The target is the C-terminal RCK domain of a bacterial protein. The site in question is a largely hydrophobic stretch of its strands and the loops beside them, and the binder is a helical miniprotein of 63 residues.

Target sequence: MIAASYIFRFIRKGEIVLATNLSSVDAEIFEYYVKPGMKITKKPIKDLNFPTGAIIGGVVRGNESFITIGSTLIKPGDYAVVFSLPDAIHEVEVFFN

Starting binder: PSPITLMLVDRADDVVKEGPEYYPIEDILLFVEAVGELVKGDPKLFKKIEDLREEIIKIIEAQ

Predicted starting complex, target first:
Amino acid sequence: MIAASYIFRFIRKGEIVLATNLSSVDAEIFEYYVKPGMKITKKPIKDLNFPTGAIIGGVVRGNESFITIGSTLIKPGDYAVVFSLPDAIHEVEVFFN
Amino acid sequence: PSPITLMLVDRADDVVKEGPEYYPIEDILLFVEAVGELVKGDPKLFKKIEDLREEIIKIIEAQ
């Protein structure tokens, strides 16, 4: 009998965050460092057409973290926290390459 | 709970209210359910997230 575990992959300087008591939810949370020129910086979130199956959870900016809204502009130097189903991961990566 | 977990709890509350303009309601439900699993060891936070989940389900059932 294998205990199900939910694995949130939170990549922050190579760290993986493991959530205990995971049922079989197959989803990941990523932290992306935002660089100049990335698609995520080009428009407010409401105008990006972000992939179905992914939600931008928030931003870490300097010493602060805050919730994003549709008018939020993600800026170079941010760490964007993204929830993503597996099928959406490749599309999310386009916004951060 | 970690700072990121607390941020996600705050996000769940906000996304139920404003997120349907940007995200399918079914994706919002999955997100709220995932946050619930993250916080199920904290009765106050879990109750908050479960209330949000029930609100979303009522919206879906009314469609």

Every structure and every effect on binding here is a computer prediction, and none has been measured. Mutations are always in the binder, and each variant is compared with the baseline, the best design so far. The first baseline is the starting binder, which has no reliable modelled position on the target.

Q: Arginine 11, in the first helix, has no dependable contacts yet. In which direction does arginine 11 to leucine push predicted binding?

A: Downward. The binder still finds no settled position, so there are no contacts to explain the drop.

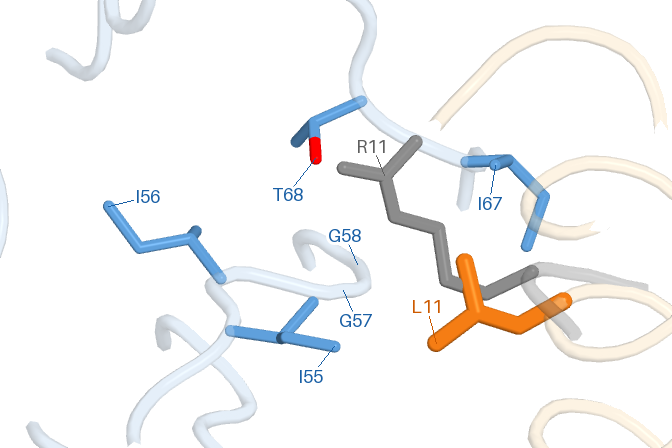
Arginine 11 to leucine near target Ile56, Gly57 and Ile67, with the old side chain gray, the new one orange and target residues blue. Here and below, any dashes link polar atoms that lie close in one sampled model; the text goes by what most predictions agree on, which may be fewer bonds.

Q: Loop residues Tyr22 and Tyr23 and second-helix Phe31 also lack known partners. Should tyrosine 22 to glutamine, tyrosine 23 to tryptophan and phenylalanine 31 to valine keep, gain or lose binding?

A: They are likely to lose it. The placement remains uncertain, and no single mutation can be blamed.

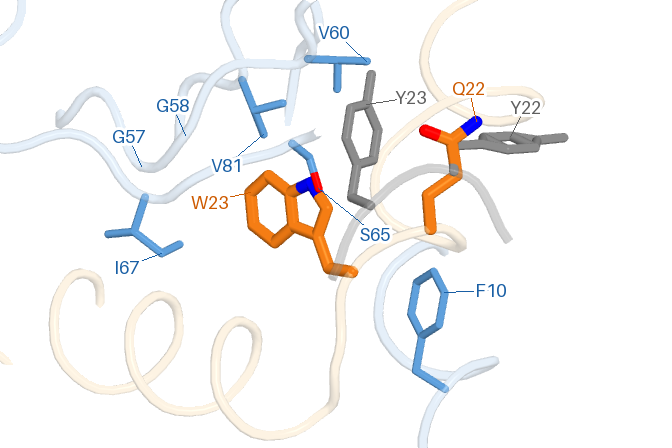
Tyrosine 22 to glutamine and tyrosine 23 to tryptophan, with the old binder overlaid on the new pose, near target Val60, Ile67 and Val81.

Q: True or false: aspartate 27 to isoleucine, at a second-helix position with no established contacts, weakens predicted binding.

A: False, it becomes far stronger. The binder now docks convincingly, with Ile27 against target Ile55 and Leu85. Burying a charge on that greasy patch is probably costly, whereas isoleucine suits it. This variant becomes the baseline.

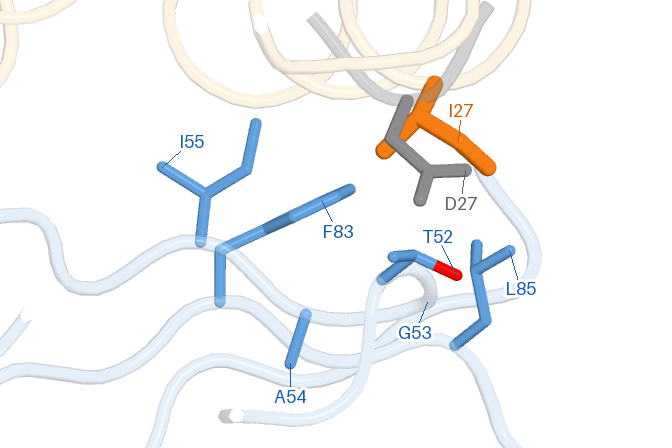
Aspartate 27 to isoleucine beside target Ile55 and Leu85.

Q: In the first helix, Pro3 grazes target Ser65, while Asp10 brushes target Ile67 and Asp14 rests on it. Which way do proline 3 to arginine, aspartate 10 to glutamate and aspartate 14 to tyrosine push binding?

A: Nowhere much, by prediction. Arg3 hydrogen-bonds to the backbone of target Asn63, Glu10 leans on Ile67, and Tyr14 covers Ile67 and Ile69. Extra contacts need not bring a gain, and the baseline stands.

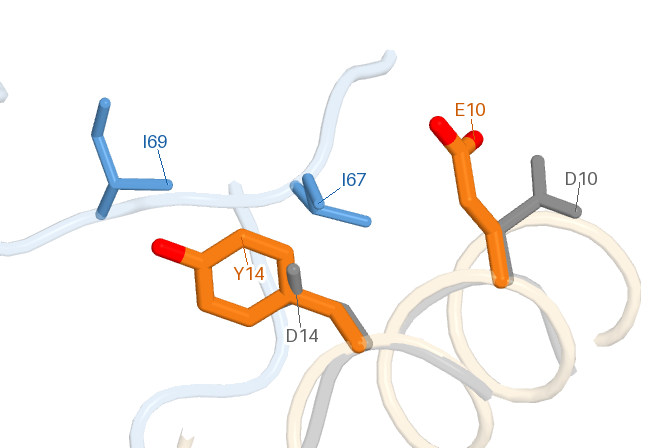
Aspartate 10 to glutamate and aspartate 14 to tyrosine beside target Ile67 and Ile69.

Q: Arg11 hydrogen-bonds to the backbone of target Ile56 and Thr68 and lies against Gly57 and Ile67. What should we expect from arginine 11 to alanine?

A: A large loss of binding. Ala11 keeps the packing but neither hydrogen bond, and the binder's Ile4 and Leu8 lose contacts. Its Tyr23 picks up the Ile56 bond, which apparently is not enough in this setting.

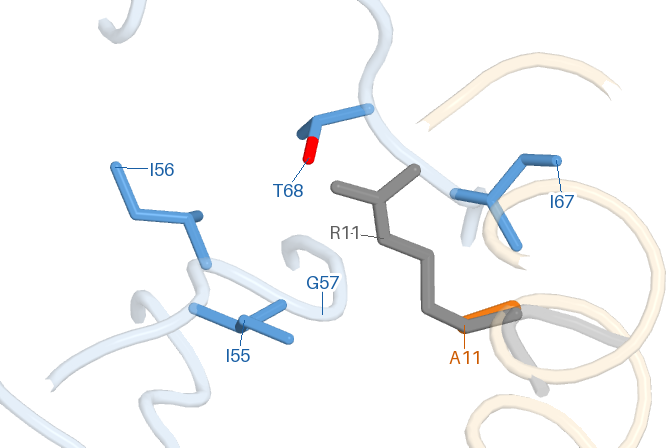
Arginine 11 to alanine near target Ile56, Gly57, Ile67 and Thr68.

Q: Leu30 touches target Val25, Ala34 sits on target Leu22 and Phe83, and loop residue Lys40 has no lasting partner. True or false: leucine 30 to alanine, alanine 34 to isoleucine and lysine 40 to glycine weaken predicted binding.

A: True, and greatly. Ala30 hardly reaches the target, Ile34 trades Leu22 for Ala27 and Ile29, and the binder's Glu37 loses its hydrogen bonds to target Ser23. The second helix may be sitting differently.

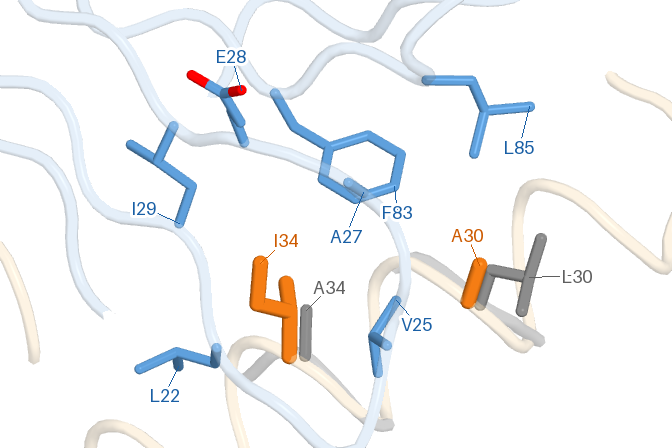
Leucine 30 to alanine and alanine 34 to isoleucine near target Leu22, Val25, Ile29 and Phe83.

Q: Pro3 skims target Ser65, Arg11 bonds to the target backbone, and Val15 rests on target Ile55. Where do proline 3 to arginine, arginine 11 to alanine and valine 15 to asparagine take predicted binding?

A: It stays about level, so the baseline holds. Asn15 nearly lets go of Ile55, but Arg3 bonds to Asn63, and the binder's Tyr22 reaches target Lys46 and Gly70 while Tyr23 bonds to Ile56. The companion mutations seem to offset the cost of Ala11.

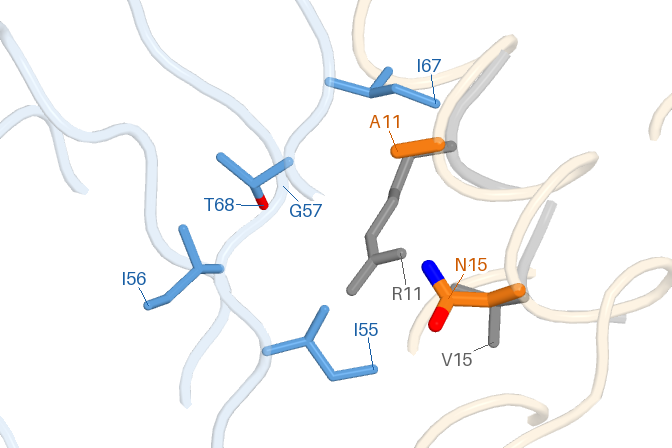
Arginine 11 to alanine and valine 15 to asparagine near target Ile55, Ile56 and Ile67.

Q: Asp14 lies against target Ile67. Is aspartate 14 to tyrosine, alone, expected to keep, gain or lose binding?

A: It is likely to keep it. The ring extends to target Ile69, a sensible hydrophobic match, but brings no clear advantage and is not retained.

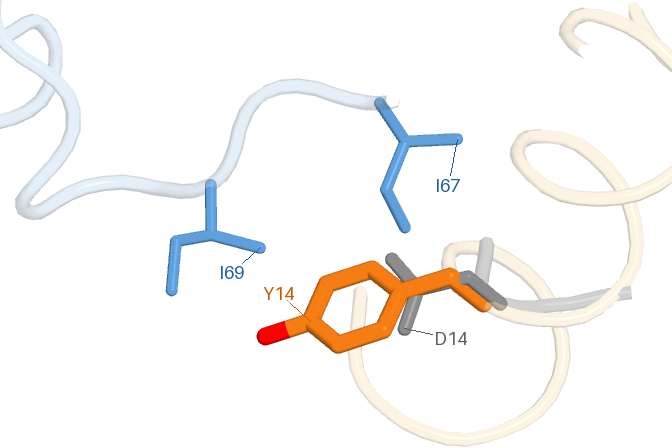
Aspartate 14 to tyrosine beside target Ile67 and Ile69.

Q: Arg11 holds the target backbone, while loop residue Pro24 and second-helix Glu33 just brush target Thr52 and Val25, respectively. True or false: arginine 11 to leucine, proline 24 to glycine and glutamate 33 to glutamine weaken modelled binding.

A: True, severely. The binder no longer docks reliably. Lost hydrogen bonds and a floppier loop could both contribute.

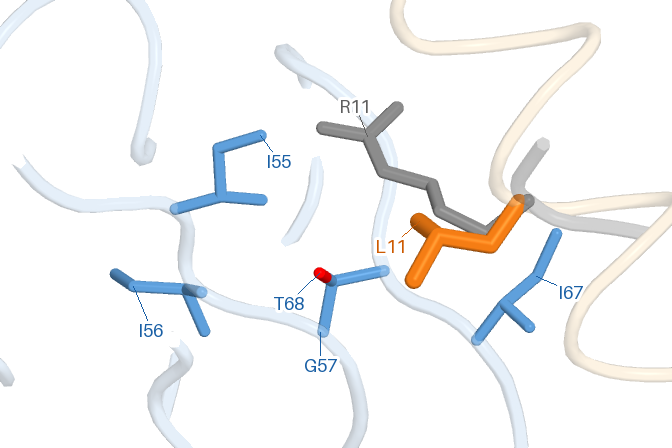
Arginine 11 to leucine near target Ile56, Gly57, Ile67 and Thr68.

Q: Phe31 nestles against target Ile55 and Phe83. In which direction does phenylalanine 31 to isoleucine push predicted binding?

A: Steeply downward, leaving no trustworthy pose. Being hydrophobic is apparently insufficient here: the flat ring probably fills the space in a way a short, branched side chain cannot.

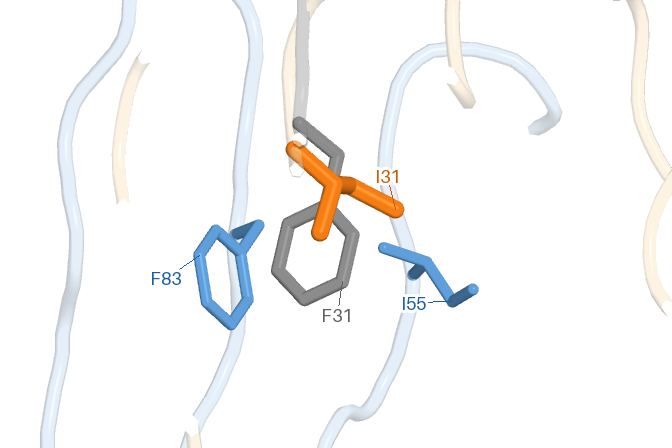
Phenylalanine 31 to isoleucine beside target Ile55 and Phe83.

Q: Asp10 grazes target Ile67, while Ile25 in the second helix and Ile59 in the third make no stable target contact. What is the forecast for aspartate 10 to glutamate, isoleucine 25 to lysine and isoleucine 59 to lysine?

A: A gain in binding. The longer Glu10 settles on Ile67. Neither lysine engages the target, though they may suit the binder's surface better than isoleucine. The credit cannot be divided, and all three enter the baseline.

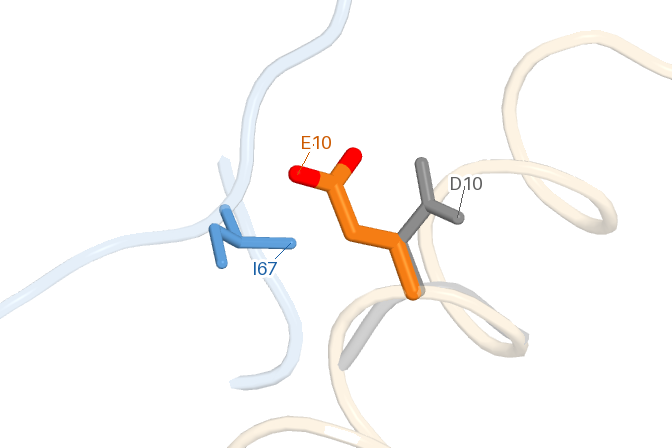
Aspartate 10 to glutamate beside target Ile67.

Q: Glu10 now rests on target Ile67. True or false: glutamate 10 to proline weakens predicted binding.

A: True, by a wide margin. Pro10 scarcely meets Ile67, and the binder's Ile4, Met7 and Leu8 each lose a contact. Proline lacks the backbone hydrogen a helix needs, so it probably distorts this one.

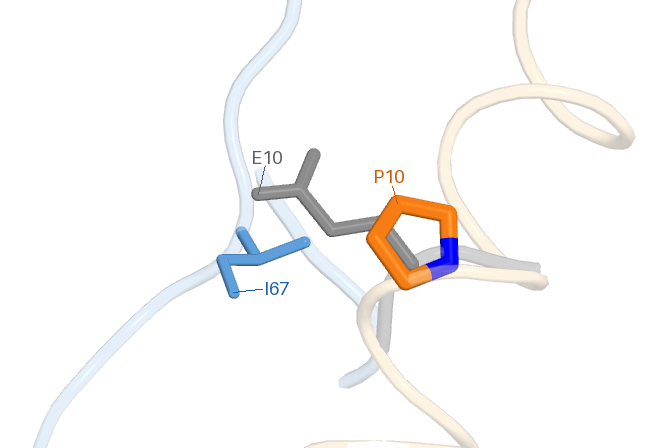
Glutamate 10 to proline beside target Ile67.

Q: Pro24 makes only glancing contact with target Thr52. Which way does proline 24 to alanine move predicted binding?

A: Sharply downward, and the docking becomes uncertain. So light a contact hardly explains this. More likely, proline's rigidity shapes the loop leading into the second helix.

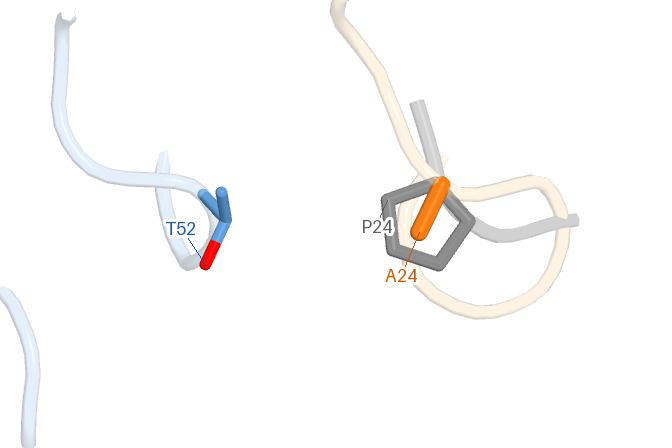
Proline 24 to alanine beside target Thr52.

Q: Arg11 bonds to target Ile56 and Thr68, Leu30 touches target Val25 and Leu85, and Glu37 hydrogen-bonds to target Ser23 and Ser24. Should arginine 11 to lysine, leucine 30 to phenylalanine and glutamate 37 to serine keep, gain or lose binding?

A: They are likely to lose a great deal. Lys11 keeps only the Thr68 bond, Phe30 exchanges Val25 for Phe83, and Ser37 falls short of both serines. The missing hydrogen bonds are a plausible cause.

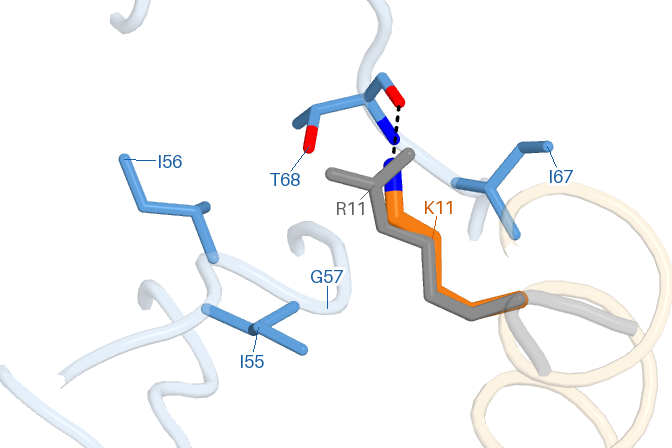
Arginine 11 to lysine near target Ile56 and Thr68.

Q: Glu10 lies on target Ile67, Ile27 on target Ile55 and Leu85, and third-helix Ile49 has no regular target partner. True or false: glutamate 10 to aspartate, isoleucine 27 to threonine and isoleucine 49 to methionine weaken predicted binding.

A: False, it barely shifts, and the baseline stays. Asp10 loosens on Ile67, Met49 remains out of contact, and Thr27 meets target Gly53 and Ile55. Threonine is branched and uncharged like isoleucine, which may be enough here.

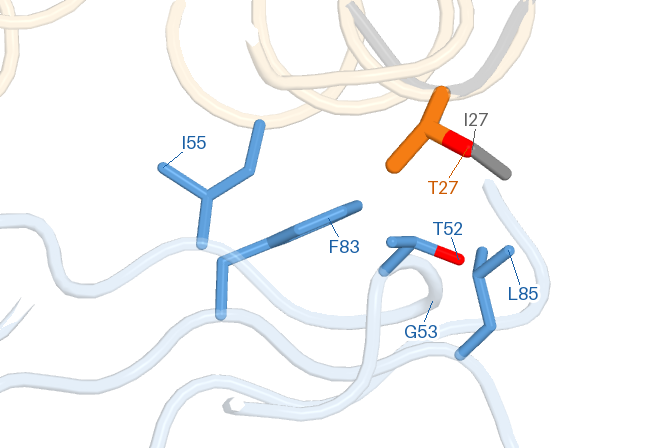
Isoleucine 27 to threonine near target Gly53, Ile55 and Leu85.

Q: Met7 spans target Gly58, Ser65, Phe66, Ile67 and Val81, Phe31 sits on Ile55 and Phe83, and Leu38 skims Leu22 and Ile29. Where do methionine 7 to valine, phenylalanine 31 to tryptophan and leucine 38 to phenylalanine send predicted binding?

A: Far downward, with no dependable placement. Valine may leave a hollow where methionine reached in, while the bigger rings may crowd the second helix.

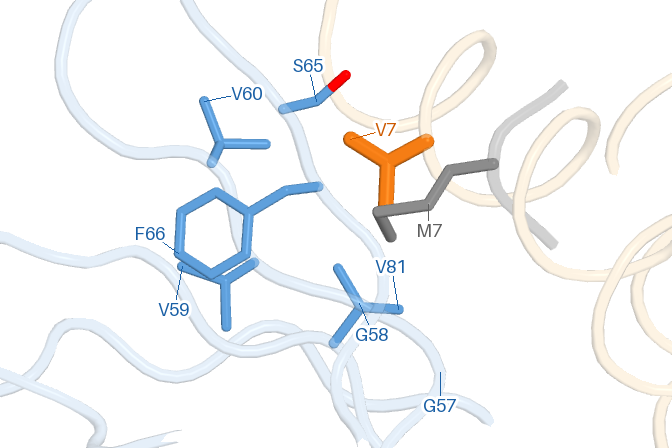
Methionine 7 to valine near target Gly58, Ser65, Phe66 and Val81.

Q: Pro3 brushes target Ser65, and Phe31 and Ala34 share target Phe83, also touching Ile55 and Leu22, respectively. What is expected of proline 3 to histidine, phenylalanine 31 to methionine and alanine 34 to leucine?

A: Much weaker binding, and the pose is lost. Giving up the ring at 31 and adding bulk at 34 are both suspects.

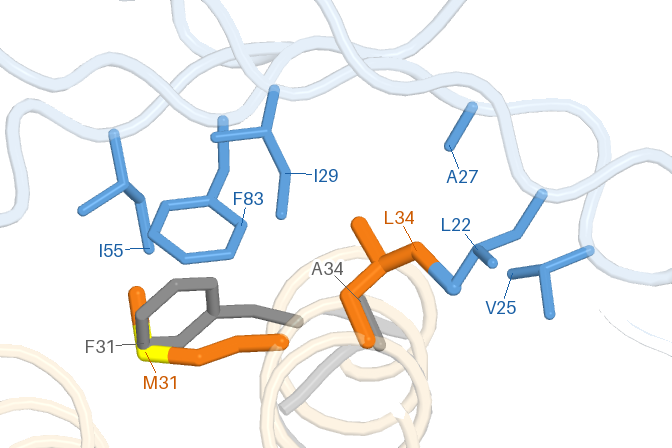
Phenylalanine 31 to methionine and alanine 34 to leucine near target Leu22, Ile55 and Phe83.

Q: Pro3 grazes target Ser65, Arg11 bonds to target Ile56 and Thr68, and Asp14 touches target Ile67. True or false: proline 3 to arginine, arginine 11 to alanine and aspartate 14 to tyrosine weaken predicted binding.

A: False, it becomes stronger, and all three are kept. Arg3 bonds to Asn63 and lies on Ser65, Ala11 sits against Gly57 and Ile67, and Tyr14 covers Ile67 and Ile69. The binder's Tyr22 gains target Ile45, Lys46 and a backbone bond to Gly70, though a few contacts elsewhere lapse. Alanine may make room for the tyrosines, but no single mutation can take the credit.

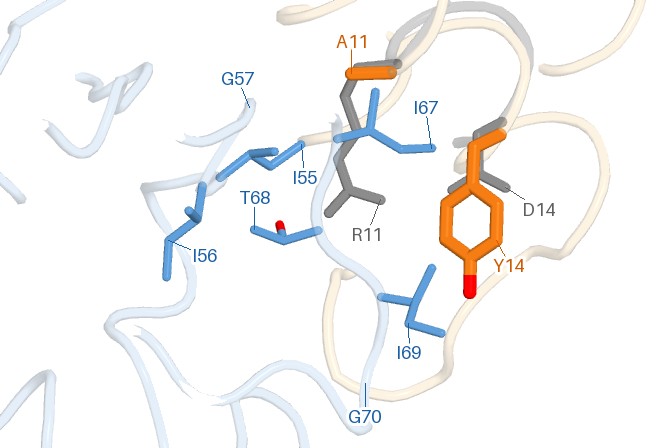
Arginine 11 to alanine and aspartate 14 to tyrosine near target Gly57, Ile67, Ile69 and Gly70.

That variant is the best overall, with a confidently modelled interface and far better predicted binding than the start.

Final binder: PSRITLMLVEAADYVVKEGPEYYPKEIILLFVEAVGELVKGDPKLFKKIEDLREEIIKKIEAQ

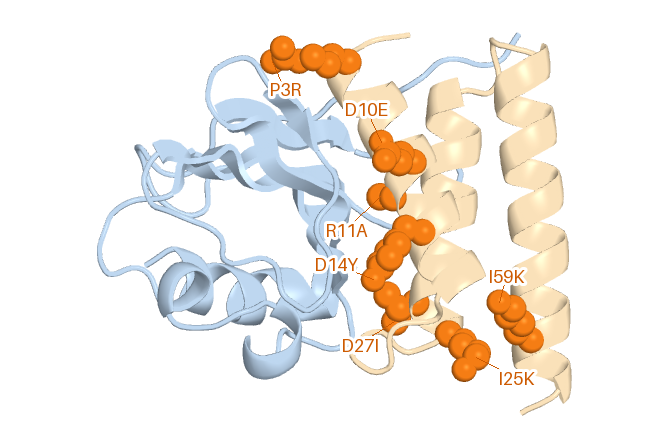
The final complex, with the target pale blue, the binder pale orange and side chains that differ from the start as orange spheres.

The predictions favor a binder that covers the target's hydrophobic face with two helices. In the second helix, they favor an uncharged, branched residue at 27 against target Ile55 and phenylalanine at 31 against Ile55 and Phe83. Leu30 and a small Ala34 flank that ring, and Glu37 bonds to target Ser23 and Ser24, although these three were only changed in combinations.

In the first helix, the binder's Ile4, Met7 and Leu8 gather around target Val81, while Glu10 and Tyr14 cover target Ile67. Position 11 favors either arginine bonding to the target backbone or alanine with suitable company, which both times included Arg3. The connecting loop does best with a rigid Pro24, alongside Tyr22 and Tyr23 bonding to the target backbone. The predictions argue against aspartate at 27, proline in the middle of the first helix, and replacing Pro24 or Phe31.